# A nanobody against a Stenotrophomonas DUF1870 protein

The target was a DUF1870 domain-containing protein from Stenotrophomonas, and the sequence used may represent just one domain of it. The site comprised an alanine-rich helix face, a neighbouring strand, and a largely hydrophobic patch where further helices came alongside.

Target sequence: MNSKELQAARKLLMLEASEAAEFIGNVSVRSWQYWETGQRTIPADVIDRIGDLLRMRRDMIGAIDSAAPSGQLQLRYFSSLGEFRSAHADGTVLGWRLHQSAVAHFVGGGRAELA

Starting nanobody: QVQLQESGGGLVQAGGSLRLSCAASGNIKKRIIIGWYRQAPGKEREFVAGIINFFMEIYADSVKGRFTISRDNAKNTVYLQMNSLKPEDTAVYYCAVVGNSRSSGGDYYIYWGQGTQVTVSS

Backbone model:
């Protein structure tokens, strides 16, 4: 995974750079930005954590496609962490963004109506 | 192995309500979705509602605003509250678990309950 792929993956996961820096990198946002610009080498554990999130995203999407391969779906979308935590009291930033990212896939495919 | 036991089906007049229950047992930690399908006579089985990873509820458009899926994690039970029932809702309703044994691109498997009949009279 190179610097451009890191940035593309972060955006696909709907993470702000500050959120990725805190919850994936355990670093300042400035350090995260050095990784995305190629000014510093991306740590292997950061690459692994991003890979795990992308895999979880694919699993959610694949399971929904397998369960309901066609037709319109009614999905919840949480615009804020607070809203997500109202439904899931122990919800995390990464969990919330992963949820948003999976829902966005079905919106982009013309298969979702949001509630 | 996953074991699914449905209950709550029956005969109801149009406009009425029913609540289906599905008790799940066995190894359910690898499942991704637990939910409900239905099959009317002469039709293909269709998705109705599901809960993915305990935090995303999914509904087919045909049941929008009328059906509500919920889960009791302590009892490992999923419920389908069906309101404003129509004759078109007449079907055998199946509880199902959709899971993946490994990463994305792996096989998805579906474990089926035996089904419970719902009949909505006009």

Residues are numbered sequentially along each chain, with no antibody numbering scheme. All structures and effects described here came from computational prediction, so real binding could differ.

In the starting model, the binder's Ile32 and Ile33 in CDR1, Tyr37 and Phe47 in the framework, and Val98 and Tyr108 in CDR3 lay along the target helix bearing Ala63, Ile64 and Ala67. CDR2 reached toward target Phe84 and His99, then ran beside the strand around target Gln74. Each trial made one or two replacements in the running best, initially this design, and was judged against it.

## CDR2 and the hydrophobic patch

Trial 1 put glutamate in place of Phe55 and aspartate in place of Glu57, and the design was predicted to bind worse. The phenylalanine had rested against target Met60, Phe84, His88 and His99, with a backbone hydrogen bond to His88, while Glu57 had only grazed target Gln74, Leu75 and Arg76. The variant could not be placed reliably on the target, so there were no new contacts to read. Putting a charge among those mostly nonpolar and aromatic groups seemed the likelier cost, although the two replacements were not separated. Neither was kept.

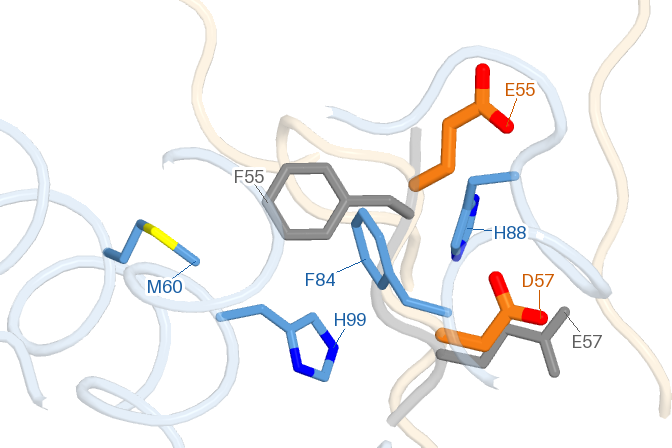
Glutamate in place of Phe55 and aspartate in place of Glu57, with old side chains gray, new ones orange, and target Met60, Phe84, His88 and His99 blue. Here and below, any dashes link polar atoms that lie close in one sampled model; only those that persist from model to model count as bonds in the text.

With valine in place of Ile52, trial 2 was superior by the score. The valine, one carbon smaller, still met target Met60 and Ile64. Around it, the binder's Met56 gained target Ile64 and Leu75 and its Ile32 reached target Asp59, although its Ile58 lost target Leu73. Trimming this side chain may have let its neighbours settle closer to the target. This design became the running best.

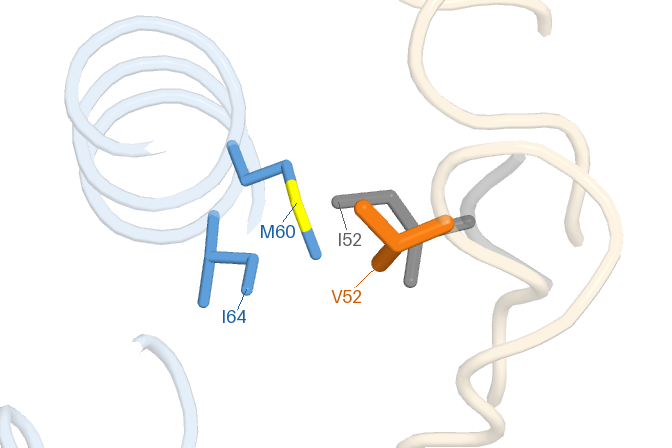
Valine in place of Ile52, beside target Met60 and Ile64.

Leucine in place of the binder's Met56, in trial 3, was expected to reduce affinity. Methionine had spanned target Ile64, Leu75, His99 and Val103, whereas leucine reached only His99 and Val103, and the adjacent binder Phe55 lost target Met60. Since both side chains are hydrophobic, shape was the probable difference: a flexible, unbranched methionine can extend where a forked leucine cannot. The methionine stayed.

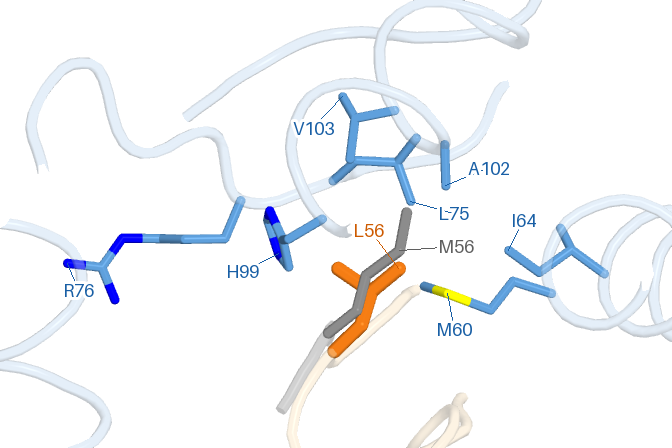
Leucine in place of binder Met56, among target residues including Ile64, Leu75, His99 and Val103.

Trial 4 combined isoleucine in place of Phe55 with valine in place of Ile58, and the result was more likely to bind, by the model. Ile55 retained target Phe84 and His99 and the backbone hydrogen bond to His88, though in this model it lacked the ring's packing against Met60 and His88. Val58 kept target Ile64 and Leu75 and recovered Leu73. An aromatic ring was evidently dispensable at position 55, and the smaller pair may have fitted more comfortably, but neither could be credited alone. Both were carried forward.

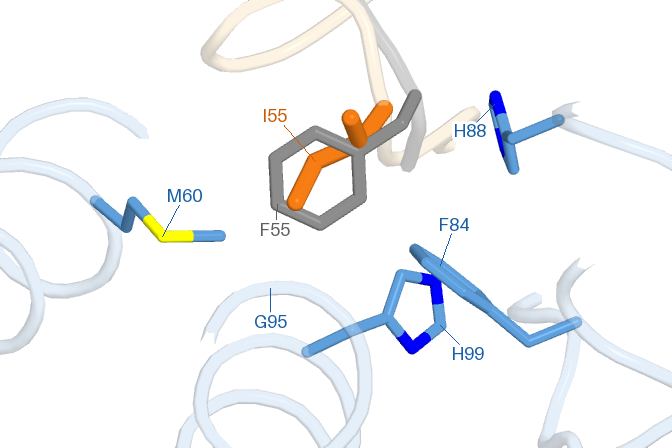
Isoleucine in place of Phe55, with target Met60, Phe84, His88, Gly95 and His99.

## The alanine-rich helix face

In trial 5, glutamine in place of Ile33 was predicted to be strongly deleterious. The isoleucine had sat directly against target Ala63 and Ile64, but glutamine made only glancing contact with them and with Ala67. Elsewhere, binder Tyr108 lost target Ala63, and binder Asp61 lost its packing against target Gln72. The side chains on this stretch of helix offer an amide no hydrogen-bonding partner, so the replacement probably gave up a hydrophobic contact for nothing in return. Ile33 was retained.

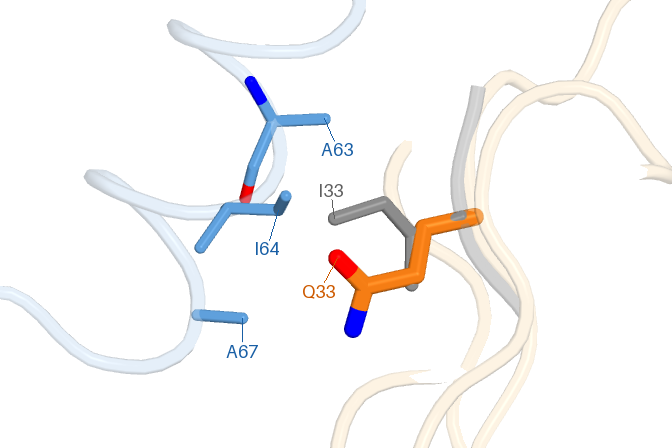
Glutamine in place of Ile33, facing target Ala63, Ile64 and Ala67.

Asparagine in place of Phe54 and phenylalanine in place of Tyr108 came together in trial 6, which was predicted to bind better. Position 54 in CDR2 only brushed target His88, before and after. Phe108 covered target Gly62, Ala63 and Ser66 just as tyrosine had, and binder Val98 gained a contact with Ala63. Losing a hydroxyl beside the helix might have helped, as might removing a little-used ring from CDR2, but the contacts did not decide between them. The pair entered the running best.

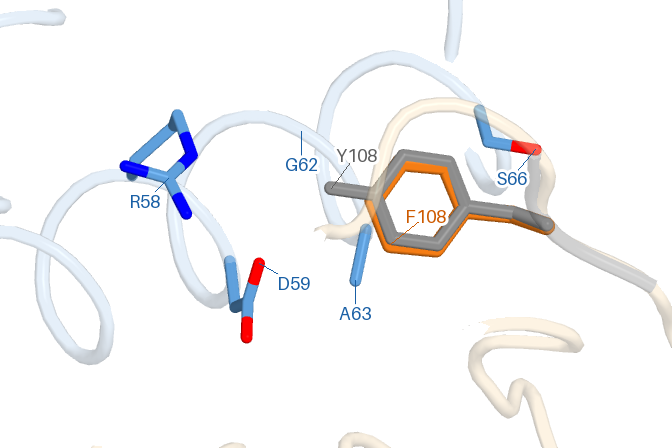
Phenylalanine in place of Tyr108, with target Arg58, Asp59, Gly62, Ala63 and Ser66.

Trial 7, isoleucine in place of Val98, was predicted to be neutral. The longer side chain touched target Ala67 where valine had touched Ala63. Trading one alanine methyl group for another a helical turn away appeared to be an even exchange, and valine remained.

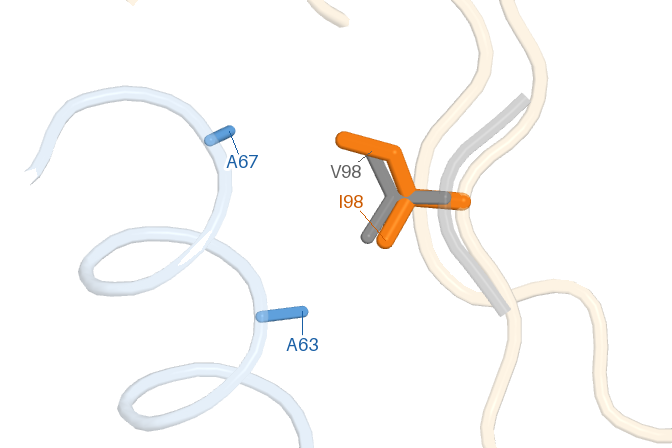
Isoleucine in place of Val98, near target Ala63 and Ala67.

Trial 8 introduced tyrosine in place of Ile33 and histidine in place of Asn100, and was inferior by the score. Tyr33 lay against target Ala67, having left Ala63 and Ile64, and binder Val98 also lost Ala63. Position 100 in CDR3 stayed at the fringe of target Asp59. New contacts formed from binder Ile32 to target Met60, binder Asn53 to target Met56, and binder Met56 to target Ala102, but they did not compensate. A plausible reading was that the ring was too bulky for the isoleucine's seat, although a cost from the histidine could not be excluded. Both were dropped.

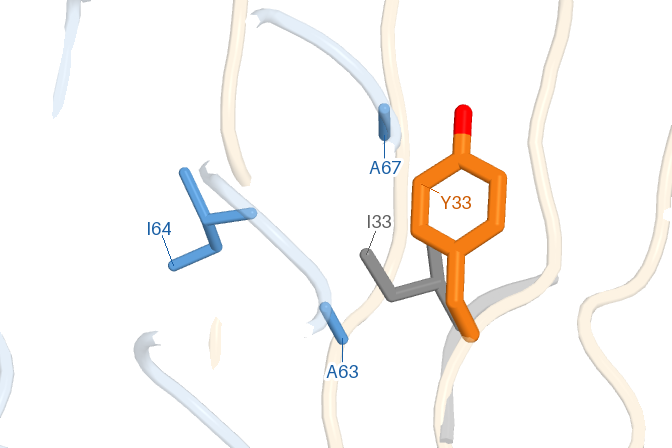
Tyrosine in place of Ile33, with target Ala63, Ile64 and Ala67.

## Around target Asp59 and Met60

Leucine in place of Asn53 left the design of trial 9 about as likely to bind, by the model. Asparagine already touched target Met60, and leucine added the target's Met56. Leucine suits methionine neighbours chemically, yet the extra contact brought no evident gain, and the running best was unchanged.

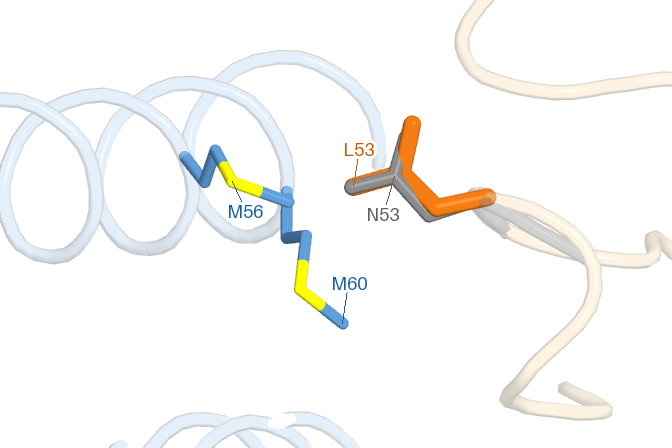
Leucine in place of Asn53, next to the target's Met56 and Met60.

In trial 10, isoleucine in place of Val98 together with proline in place of Asn100 was expected to leave affinity much as it was. Ile98 again exchanged target Ala63 for Ala67. Proline gave up the faint contact with target Asp59, and the binder's Met56 lost a contact it had by then with target Met60. These shifts seemed to matter little overall, and neither replacement was adopted.

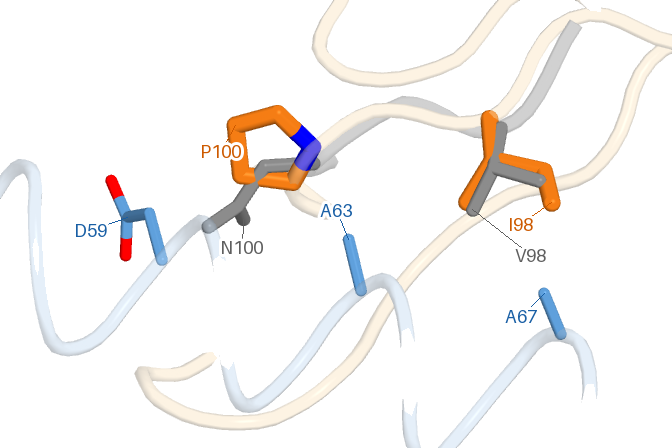
Isoleucine in place of Val98 and proline in place of Asn100, with target Asp59, Ala63 and Ala67.

Valine in place of Ile32 and arginine in place of Ser101, in trial 11, came out level by the score. Valine met target Asp59 and Ala63 as isoleucine had, suggesting that the extra carbon was not needed. Neither serine nor arginine at position 101 found a lasting partner on the target. The running best stood.

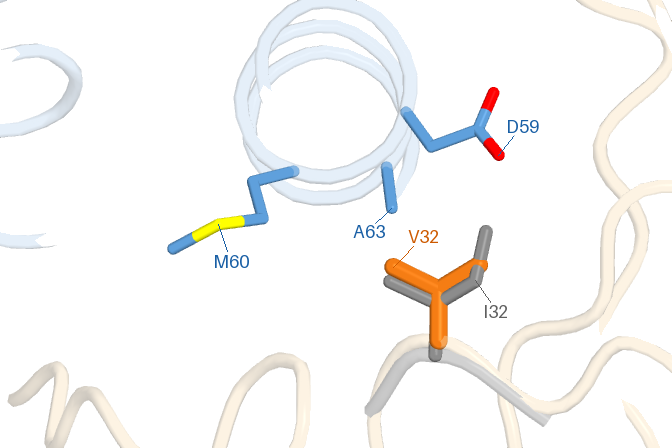
Valine in place of Ile32, beside target Asp59, Met60 and Ala63.

## The strand edge and the rim of the site

Trial 12 placed glutamine in place of Asn54 and threonine in place of Tyr59, and was predicted to bind about equally well. Position 54 remained only marginally in reach of target His88. Threonine lost the ring's packing against target Gln74 but preserved the hydrogen bond between the two backbones. That main-chain pairing, which does not require a tyrosine, may have been the main contribution of position 59. Neither replacement was carried on.

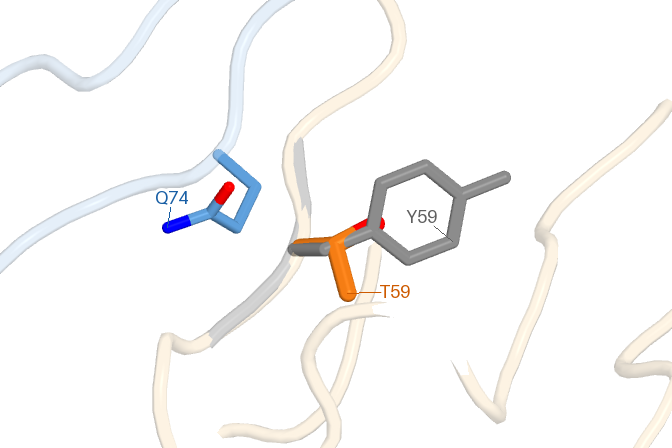
Threonine in place of Tyr59, alongside target Gln74.

Glutamate in place of Ser104, in trial 13, was predicted to be neutral. The CDR3 serine had made no consistent contact, whereas glutamate lay against target Arg58 and formed a salt bridge with it. Ion pairs at a rim often repay little more than the cost of shedding water and ordering flexible side chains, which may have applied here. Serine was kept.

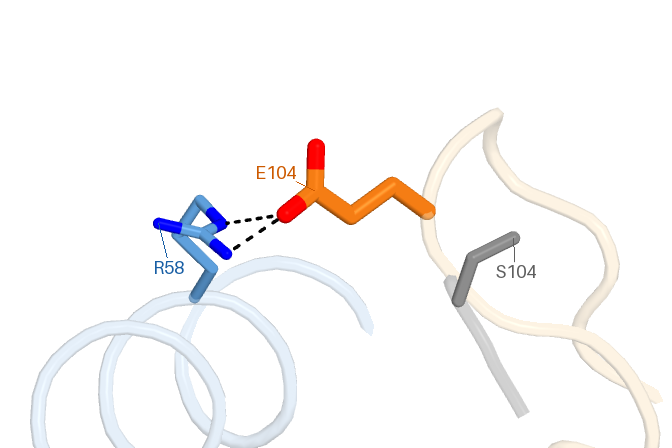
Glutamate in place of Ser104, with target Arg58.

## CDR1 and CDR3 along the helix

Trial 14 paired valine in place of Ile32 with leucine in place of Ile33, with no real change in expected affinity. Val32 held target Asp59 and Ala63, while Leu33 kept target Ala63 and Ile64 and added Ala67. Unlike glutamine and tyrosine, leucine preserved the aliphatic contact with Ala63 and Ile64, which probably explained why it was tolerated. Both isoleucines stayed in the running best.

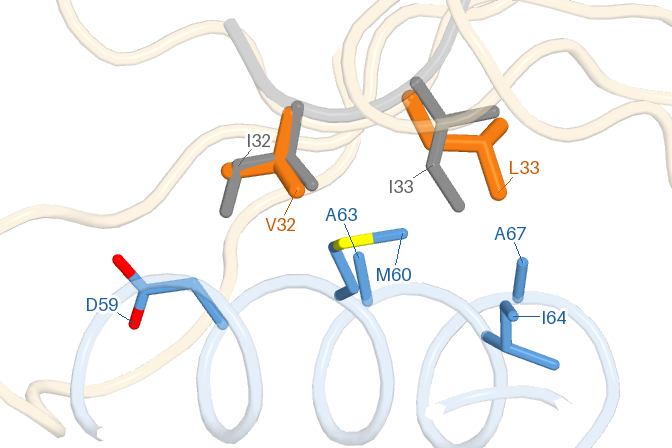
Leucine in place of Ile33 and valine in place of Ile32, with target Asp59, Met60, Ala63, Ile64 and Ala67.

With valine in place of Ile32 and proline in place of Asn100, trial 15 was neither superior nor inferior by the score. Valine once more reproduced the contacts with target Asp59 and Ala63, and proline, like asparagine, merely skimmed Asp59. The loop appeared to accept a more constrained backbone here without profiting from it. The pair was set aside.

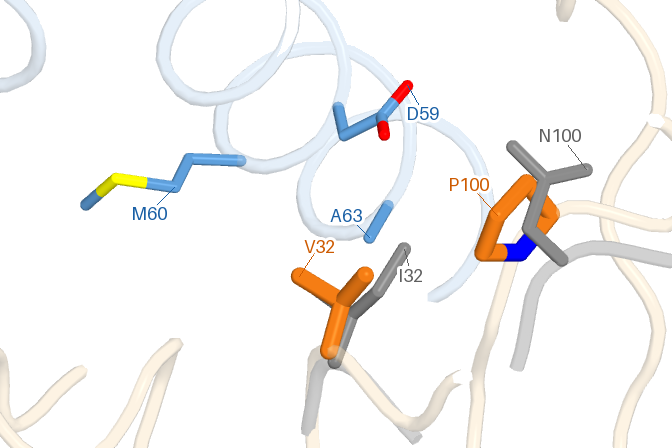
Valine in place of Ile32 and proline in place of Asn100, near target Asp59, Met60 and Ala63.

Trial 16, tyrosine in place of Ser104, gave a design no more or less likely to bind, by the model. The ring reached target Arg55, where serine had had no regular partner. As with glutamate, engaging a flexible arginine at the periphery seemed to be worth little, and Ser104 remained.

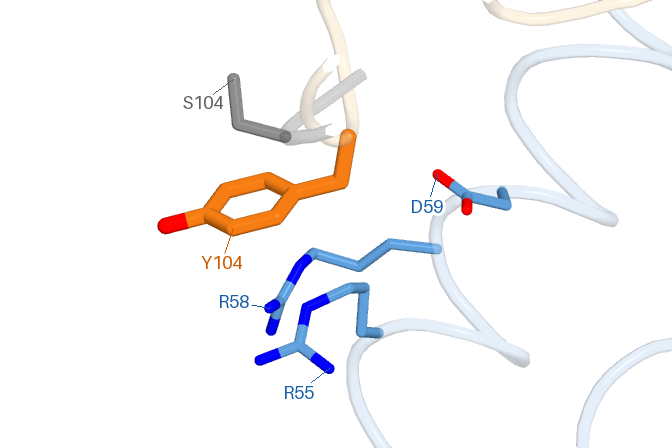
Tyrosine in place of Ser104, with target Arg55, Arg58 and Asp59.

## The tip of CDR2

Glutamine in place of Asn53 was predicted to make little difference to binding in trial 17. The longer amide still rested on target Met60, and binder Ile55 picked up target Leu98. Similar chemistry against the same partner was consistent with a similar outcome, and asparagine was retained.

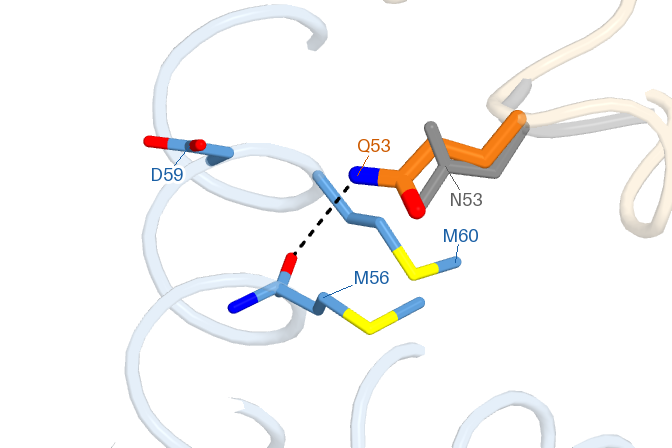
Glutamine in place of Asn53, beside the target's Met56, Asp59 and Met60.

Trial 18 brought phenylalanine in place of Asn53 and valine in place of Ile55, a combination expected to reduce affinity. Phe53 spread beyond target Met60 to the target's Met56 and Asp59. Ile55 had touched target Met60, Phe84 and His99 in the running best, but valine kept only Phe84 and the backbone hydrogen bond to target His88. Valine may have been too short to fill the patch, or the new ring may have displaced the loop; the trial could not distinguish these. Neither was kept.

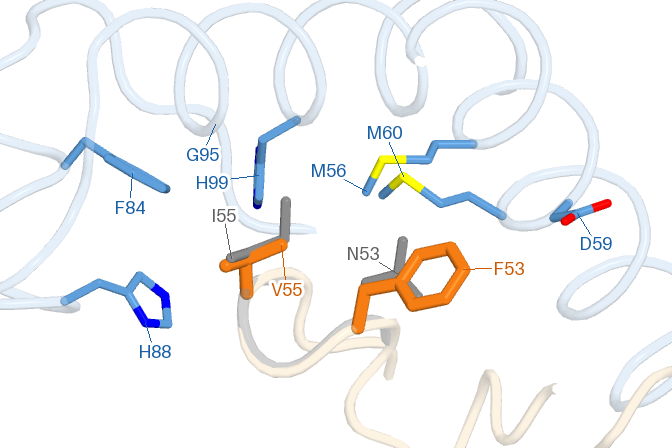
Valine in place of Ile55 and phenylalanine in place of Asn53, among target residues including Met56, Asp59, Met60, Phe84, His88 and His99.

## The interface as a whole

The overall best was the design from trial 6, which was predicted to bind far better than the starting nanobody and had a confidently modelled interface. It carried valine in place of Ile52, asparagine in place of Phe54, isoleucine in place of Phe55, valine in place of Ile58 and phenylalanine in place of Tyr108.

Final nanobody: QVQLQESGGGLVQAGGSLRLSCAASGNIKKRIIIGWYRQAPGKEREFVAGIVNNIMEVYADSVKGRFTISRDNAKNTVYLQMNSLKPEDTAVYYCAVVGNSRSSGGDFYIYWGQGTQVTVSS

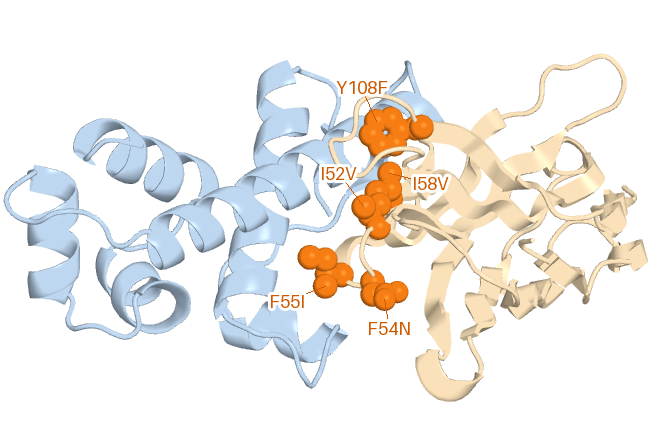
The whole final complex, with the target pale blue, the binder pale orange, and side chains that differ from the start as orange spheres.

The predictions favored a hydrophobic interface built from carefully sized side chains. In the binder's CDR2, that meant a compact valine at 52 against target Met60 and Ile64, and a flexible methionine at 56 stretching from target Ile64 and Leu75 to His99 and Val103. Isoleucine at 55 and valine at 58 were favored as a pair. On the helix face, binder position 33 called for an aliphatic side chain, isoleucine or leucine, over target Ala63 and Ile64, while the ring at binder position 108 needed no hydroxyl.

Around this core, binder Tyr59 and Asp61 made backbone hydrogen bonds to target Gln74 and Gln72, binder Tyr37 and Phe47 covered target Ala67, and binder Lys64 paired with target Glu113. Of these, only position 59 was varied, so the importance of the others went untested. Binder positions 32, 53, 98 and 104 tolerated some variation, but the added contacts at 53 and 104 brought no predicted gain.

The models argued most strongly against a polar side chain at 33, and also against branched leucine at 56. Less certainly, because each came with a second replacement, they disfavored a bulky ring at 33 and a charged or undersized residue at 55.